# Fitting a helical minibinder to a CopG domain-containing protein

The site on this target, a ribbon-helix-helix CopG domain-containing protein from Nitrososphaerota, poses a mixed chemical problem. Its helices present a long stretch of aromatic and aliphatic side chains, interspersed with acidic and basic ones. A binder has to cover the nonpolar surface without crowding it, while leaving charged groups either paired or in contact with water.

Every structure and binding outcome described here is computed, not measured.

Target sequence: MSGEEDAKSRTITFRLNSTLINEIRKDAQFERTNINALVSKILSNHILWERYERKVGLLPMTKPFVKYAIEKMDAKEIIHFAEVIEQDTVTDIFNFMKTKYTTEDFIEILRTWLYVAWMQHVIIKGNDTYTFKIKHDLGEKWSLYVKTFVTKLFHDILEKRLNVKTTKNTITLIFPVE

Starting binder, 76 residues in three helices: SEEENAEVARGLRALIRILRETADELEAAGDPNARIAIILIRQRARFLKGLLAFYKRHPEPLDEARDVVERFFRNR

Structure prediction before any mutation:
């Protein structure tokens, strides 16, 4: 094994129940991805979040709880709230993990946050751009919160502009591969 | 009532403290794979703190917050 294998892919083979394999194939088709990418996402979510979340035992941040508060805020309050949360988050990222990040590092953090926040998303890598298509059911004020948060986070971590489009219940992020 | 709202607020503060303590314990353990989880647990704690501050400015009932607190402590 070379000294670089932690940064490179490796292959392992599993014998699994055929019904499980069929369901994973269906899920990959539904998400418009291949089975390898889907399994990698599932394993990454387990390694980065789910095994630690069990230690906390916390499921209580429900959609009604968040929606009720957000709907009572005006746009300026929402923007300020998102900016405060972002400032603290980016401070933790740079003090705790590392001081320089790649686009792939940002994608790992963002993808895990979207998973933790229970927001459906797909990530599309094109030749020159990444596109995140995010769907939720919390309304336009939540779309404003997320837009504010990710725009600032992308700028603070990668020093690049993020193209963000929102609707009432969707958010589309477009940013360069580099 | 104000007493019910104060009880829910105390529950939320306890939850926020537990989240912070859990993140501190994970950080002390030194597992590099826990770094993103630590960041997201702390973010959740800060998000809850901001919501609690917002609810204090709006003296309406904290029914949704009560549901959160009750579910958290019921399952511990």
């Amino acid at each position: 094994m070379s000294g670089e294998e932690d940064a490179k892919s490796r292959t392992i083979t599993f014998r699994l129940n055929s019904t499980l394999i069929n369901e994973i194939r269906k899920d990959a088709q539904f998400e418009r991805t291949n089975i390898n990418a889907l399994v990698s996402k599932i394993l990454s979510n387990h390694i980065l979040w789910e095994r630690y979340e069990r230690k906390v035992g916390l499921l209580p941040m429900t959609k009604p709880f968040v929606k009720y508060a957000i709907e009572k805020m005006d746009a300026k309050e929402i923007i300020h709230f998102a900016e405060v949360i972002e400032q603290d988050t980016v401070t933790d990222i740079f003090n705790f993990m590392k001081t320089k990040y790649t686009t792939e590092d940002f994608i790992e953090i963002l993808r895990t946050w979207l998973y933790v926040a229970w927001m459906q998303h797909v990530i599309i890598k094109g030749n020159d751009t990444y596109t995140f298509k995010i769907k939720h059911d919390l309304g336009e004020k939540w779309s404003l919160y997320v837009k504010t948060f990710v725009t600032k986070l992308f700028h603070d971590i990668l020093e690049k502009r993020l193209n963000v489009k929102t609707t009432k219940n969707t958010i589309t992020l477009i940013f360069p591969v580099e | 009532s104000e007493e019910e709202n104060a009880e829910v607020a105390r529950g939320l503060r306890a939850l926020i403290r537990i989240l912070r303590e859990t993140a501190d314990e994970l950080e002390a353990a030194g597992d590099p794979n826990a770094r993103i989880a630590i960041i997201l647990i702390r973010q959740r704690a800060r998000f809850l703190k901001g919501l609690l501050a917002f609810y204090k400015r709006h003296p309406e009932p904290l029914d949704e917050a009560r549901d959160v607190v009750e579910r958290f402590f019921r399952n511990r």

Each mutant is made from the baseline, meaning the best design so far, and is compared with it.

## A34Y

Predicted affinity falls with A34Y, near the start of binder helix 2, and the baseline keeps alanine. A34 lies against target Y52 and hydrogen bonds to it through the backbone. The tyrosine instead meets target L48 and bonds to the backbone of target I47, and the pose shifts. Binder D31 and A37 lose their hold on target Y52, although new contacts appear, including a salt bridge from binder E25 to target K55. The ring probably needs more room than this close approach allows.

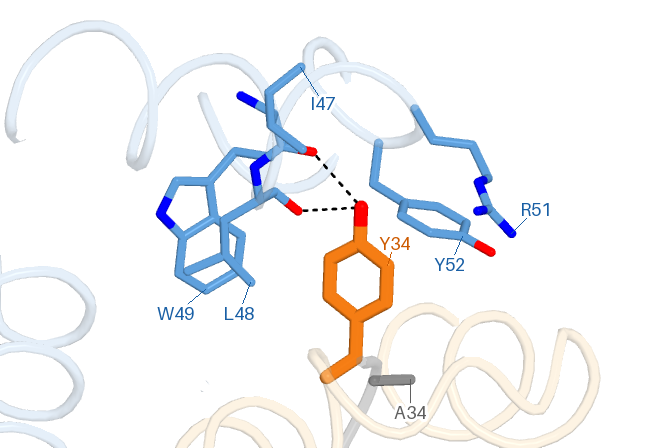
A34Y, with the old side chain in gray, the new one in orange, and target I47, L48, W49, R51 and Y52 in blue. Throughout, dashed lines are the polar contacts of just the one model drawn; the discussion ignores those that don't recur across predictions.

## A65M

A65M, in helix 3, leaves predicted affinity about level and is not kept. Alanine and methionine both rest on target F65. The longer side chain finds no additional partner, which suggests that a methyl group already supplies the useful contact.

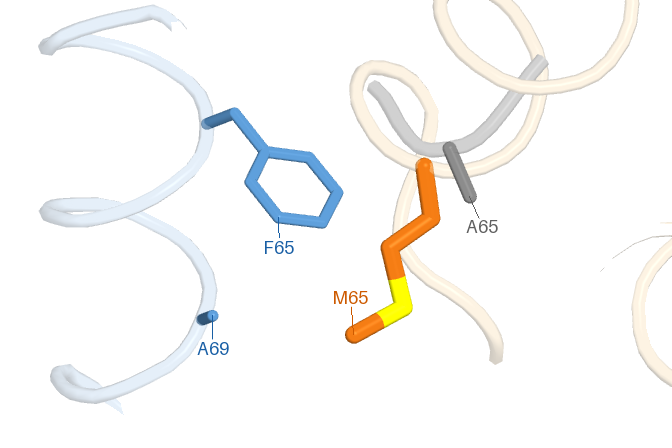
A65M beside target F65 and A69.

## I36V

With I36V in helix 2, the modelled interface holds steady, and isoleucine stays. Valine, one carbon smaller, retains target E108, I109 and T112 but no longer reaches target L48 or M97. Binder R35 meanwhile forms salt bridges with target D105 and E108, which may offset the lost packing.

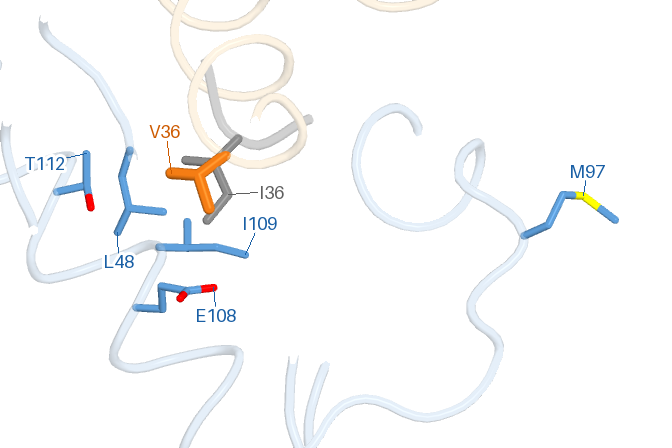
I36V among target L48, M97, E108, I109 and T112.

## R76E

Reversing the charge of the binder's last residue with R76E makes no real difference to predicted affinity, so the baseline stands. Arginine only grazes target V56, and glutamate has no consistent partner. A chain end this loosely engaged probably contributes little with either charge.

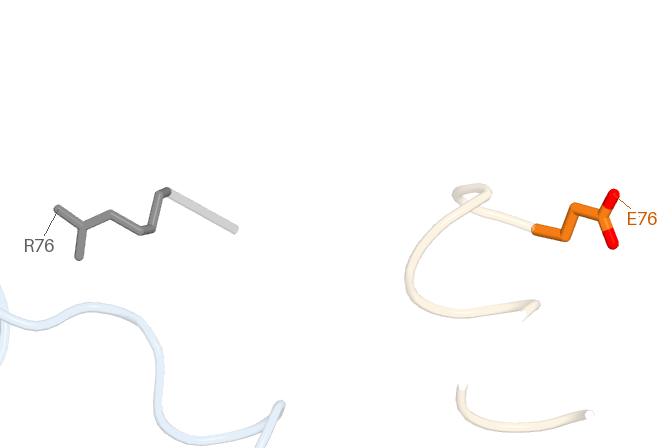
R76E, with the old binder superimposed on the new pose.

## L40K

The modelled interface deteriorates sharply with L40K, in helix 2, and the mutation is dropped. Leucine sits among target W49, T112 and W113, in largely nonpolar surroundings. The mutant cannot be placed reliably on the target, so its contacts are unknown. A likely cause is the cost of stripping water from a charged amine and burying it beside two tryptophans.

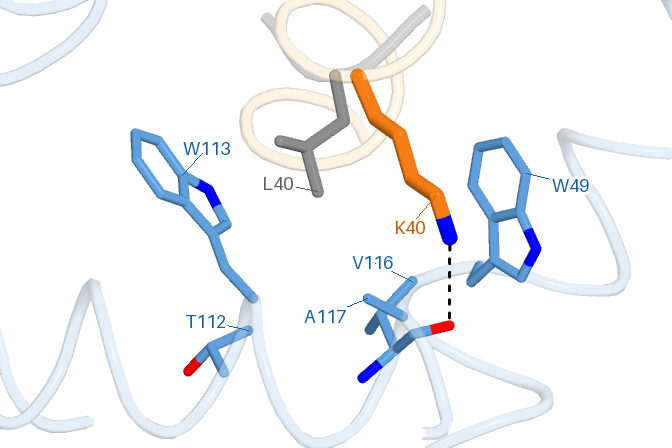
L40K with target W49, T112, W113, V116 and A117.

## R76H

Predicted affinity is essentially unchanged by R76H at the binder's C terminus, and arginine remains. The glancing contact with target V56 gives way to a histidine that settles on nothing. Together with the glutamate mutant, this suggests that side-chain identity matters little here.

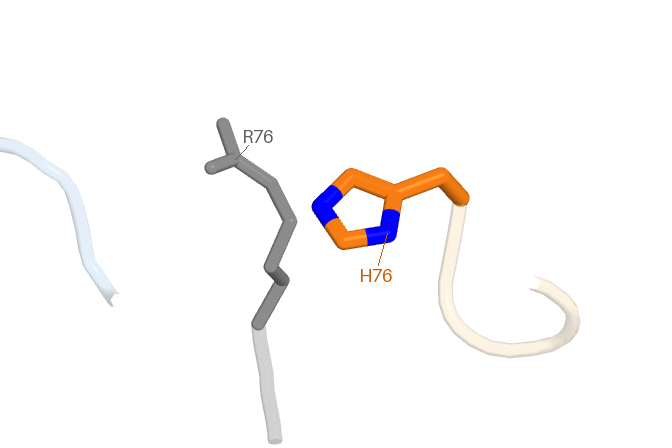
R76H, shown with the old binder overlaid on the new pose.

## R35K

R35K, early in helix 2, gives a modelled interface on a par with the baseline and is not adopted. Lysine preserves the positive charge and the packing against target F96 and M97, and adds a hydrogen bond to the F96 backbone. That bond brings no evident benefit, perhaps because water can satisfy the same groups.

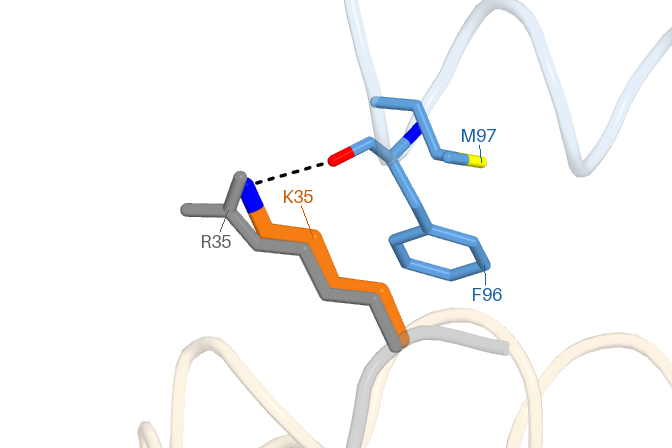
R35K next to target F96 and M97.

## V68W

Predicted affinity stays flat with V68W in helix 3, so valine is retained. Valine touches target F65, whereas tryptophan lies on target M61 and T62 and hydrogen bonds to the backbone of target P60. The mutant appears to exchange one patch for another of similar worth.

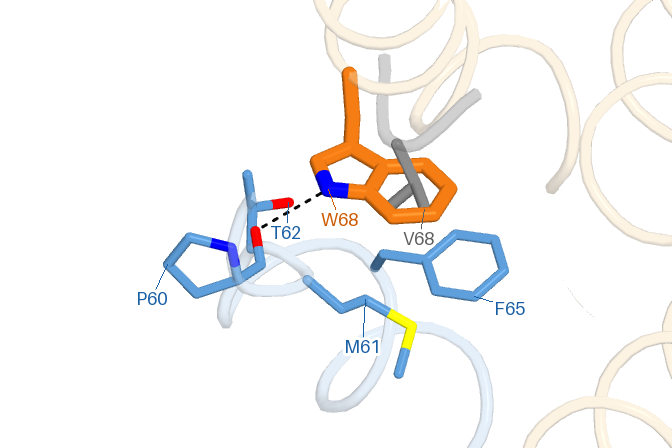
V68W near target P60, M61, T62 and F65.

## L48Y

The modelled interface neither improves nor deteriorates with L48Y in helix 2, and the baseline stands. Leucine contacts target M61 and F65, while tyrosine contacts target T62. Binder E64 and V68 also come away from target F65. The contacts do not explain why these losses cost so little.

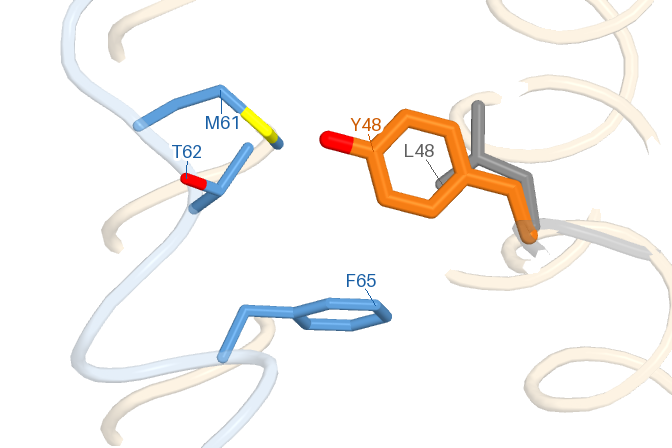
Binder mutation L48Y with target M61, T62 and F65.

## I39V

Shortening a helix 2 side chain with I39V leaves predicted affinity about where it is, and the mutation is not kept. Valine holds on to target D92 and I93 but gives up target F96 and M97. Binder I38 also leaves target F96, while binder R42 moves onto that ring, possibly making up the difference.

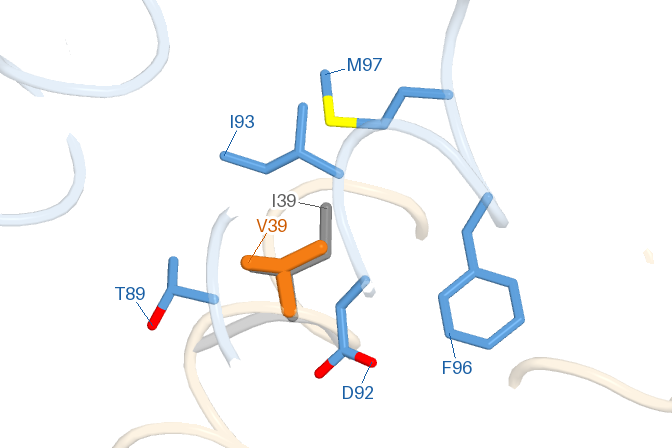
I39V amid target T89, D92, I93, F96 and M97.

## I41W

With I41W in helix 2, predicted affinity falls, and isoleucine stays. The original side chain lies against target W49. Tryptophan keeps that partner and also reaches target Y52, E53 and V56. Touching more residues need not mean fitting better: the rigid indole may crowd this space or screen target E53 from water.

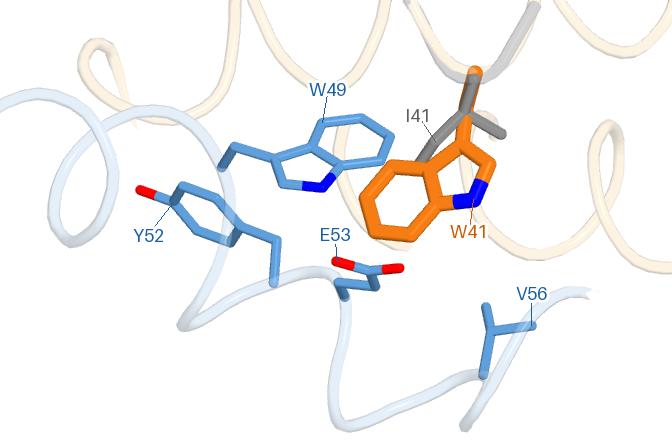
I41W alongside target W49, Y52, E53 and V56.

## P61L

Predicted affinity rises with P61L, in the loop between helices 2 and 3, and this mutant becomes the baseline. Proline scarcely reaches target Y68, whereas leucine settles against both Y68 and K72 of the target. Nearby, binder E64 gains a hydrogen bond to target Y68, although binder E64 and V68 both lose target F65.

Leucine suits an aromatic ring and the hydrocarbon stem of a lysine, so added nonpolar packing is a plausible cause. Removing proline may also let the loop adjust.

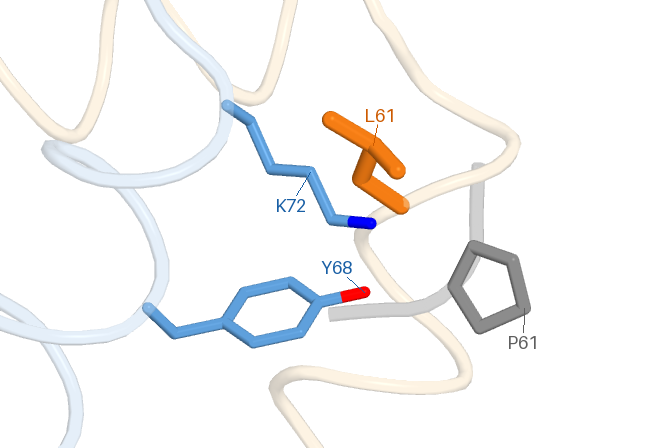
P61L beside target Y68 and K72, with the old binder superimposed on the new pose.

## F54V

The modelled interface improves with F54V, late in helix 2, and the mutation joins P61L in the baseline. Phenylalanine contacts target A69, K72 and M73, and valine keeps A69 and M73. Elsewhere, binder L48 gains target F65, binder L51 gains target A69, and binder R57 pairs with target E77, while the hydrogen bond from binder E64 to target Y68 is among the losses. The smaller side chain may let this end of the helix seat more comfortably, to the benefit of its neighbors.

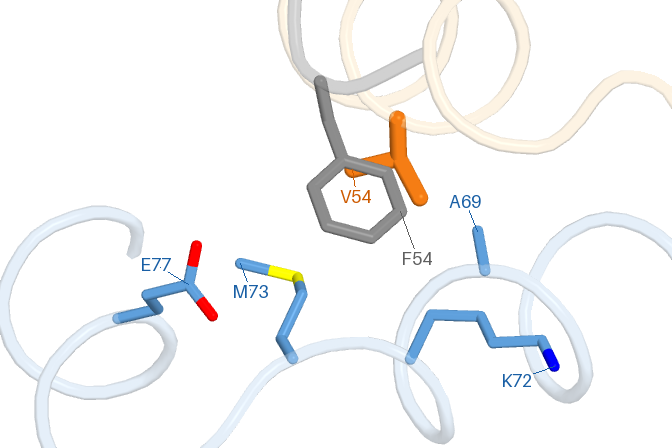
F54V facing target A69, K72, M73 and E77.

## R44K

R44K, in the middle of helix 2, has no clear effect on predicted affinity, so arginine remains. Both side chains lie against target M61, but lysine lacks arginine's hydrogen bond to the backbone of target V116. That bond may be dispensable, or a new one from binder R35 to the backbone of target F96 may compensate.

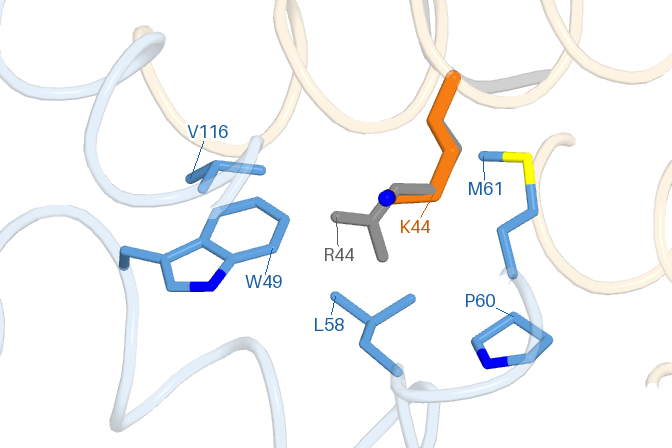
R44K with target W49, L58, P60, M61 and V116.

## D31S

The modelled interface is much the same with D31S, in the loop before helix 2, and the baseline keeps aspartate. D31 hydrogen bonds to target Y52, which serine only brushes, and nothing else changes. This side-chain bond seems to add little, as is common for polar contacts that compete with water.

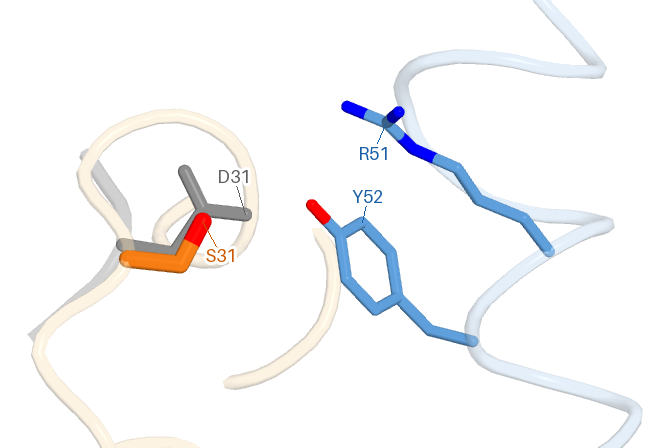
D31S near target R51 and Y52.

## V54W

Predicted affinity falls with V54W, late in helix 2, and valine is retained. Tryptophan keeps valine's contacts with target A69 and M73, adds target K72 and hydrogen bonds to target E77. Further along the helix, however, binder F47 and L48 both lose target M61. Valine has now outperformed both aromatic residues here, which suggests that bulk disturbs the seating of the helix by more than the local contacts repay.

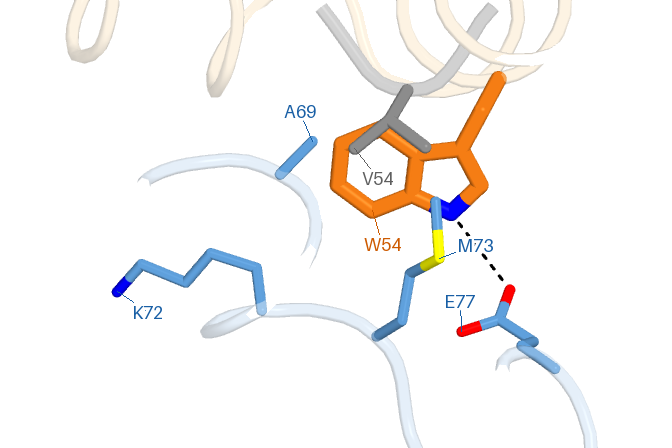
V54W facing target A69, K72, M73 and E77.

## H58W

With H58W, in the loop after helix 2, the modelled interface deteriorates, so histidine stays. Either ring rests on target K72, and the larger one finds no new partner. Farther away, binder I38 and I39 lose target F96 as binder R35 and R42 make new contacts with it, and binder R71 loses target T62. These rearrangements may contribute, but the local contacts do not explain the result.

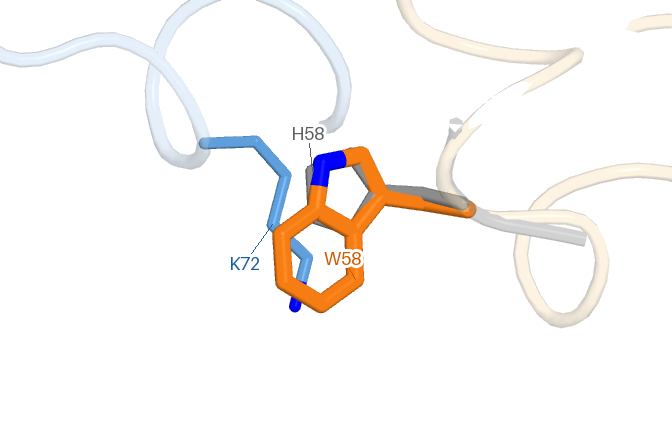
H58W against target K72.

## The final design: P61L with F54V

The best design overall carries P61L and F54V. Its predicted affinity is far above that of the start, and its interface is modelled with confidence.

Final binder: SEEENAEVARGLRALIRILRETADELEAAGDPNARIAIILIRQRARFLKGLLAVYKRHPELLDEARDVVERFFRNR

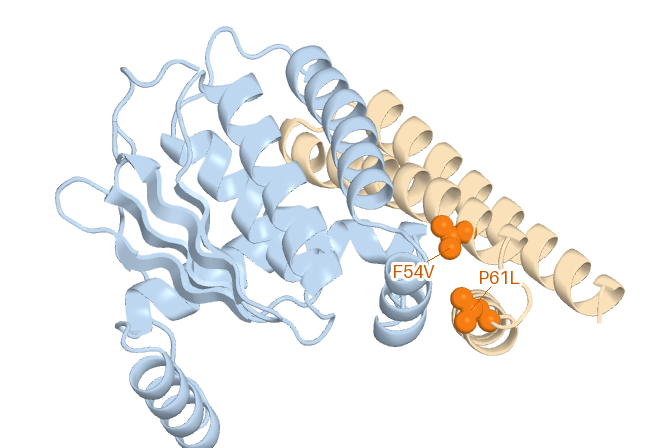
The whole final complex, with the target in pale blue, the binder in pale orange, and the side chains introduced by F54V and P61L as orange spheres.

## What this target wants from a binder

The predictions favor a long helix with a mostly nonpolar face. Binder L40 lies against target T112 and W113, flanked by aliphatic residues at 36, 39 and 41, of which 36 and 39 each tolerate valine. Binder F47 sits among target M61, V66, F81, W142 and Y145, while binder L48, L51 and Y55 cover target F65. Polar partners complete the face, with binder Q43 bonding to target W113, binder R46 pairing with target D88 and D92, and binder R57 with target E77. Binder positions 43, 46, 47, 51, 55 and 57 are not varied, so their roles are inferred from contacts alone.

The models also favor side chains sized to the space: on the binder, alanine at 34, isoleucine at 41, a compact valine at 54, and a leucine at 61 long enough to reach target Y68 and K72. Binder positions 31, 35, 44, 48, 65, 68 and 76 accept the substitutions tried without a clear gain. The predictions argue most strongly against lysine in the nonpolar site at binder position 40, and also against large aromatic residues at 34, 41 and 54 and tryptophan at 58, even where a bigger ring touches more of the target.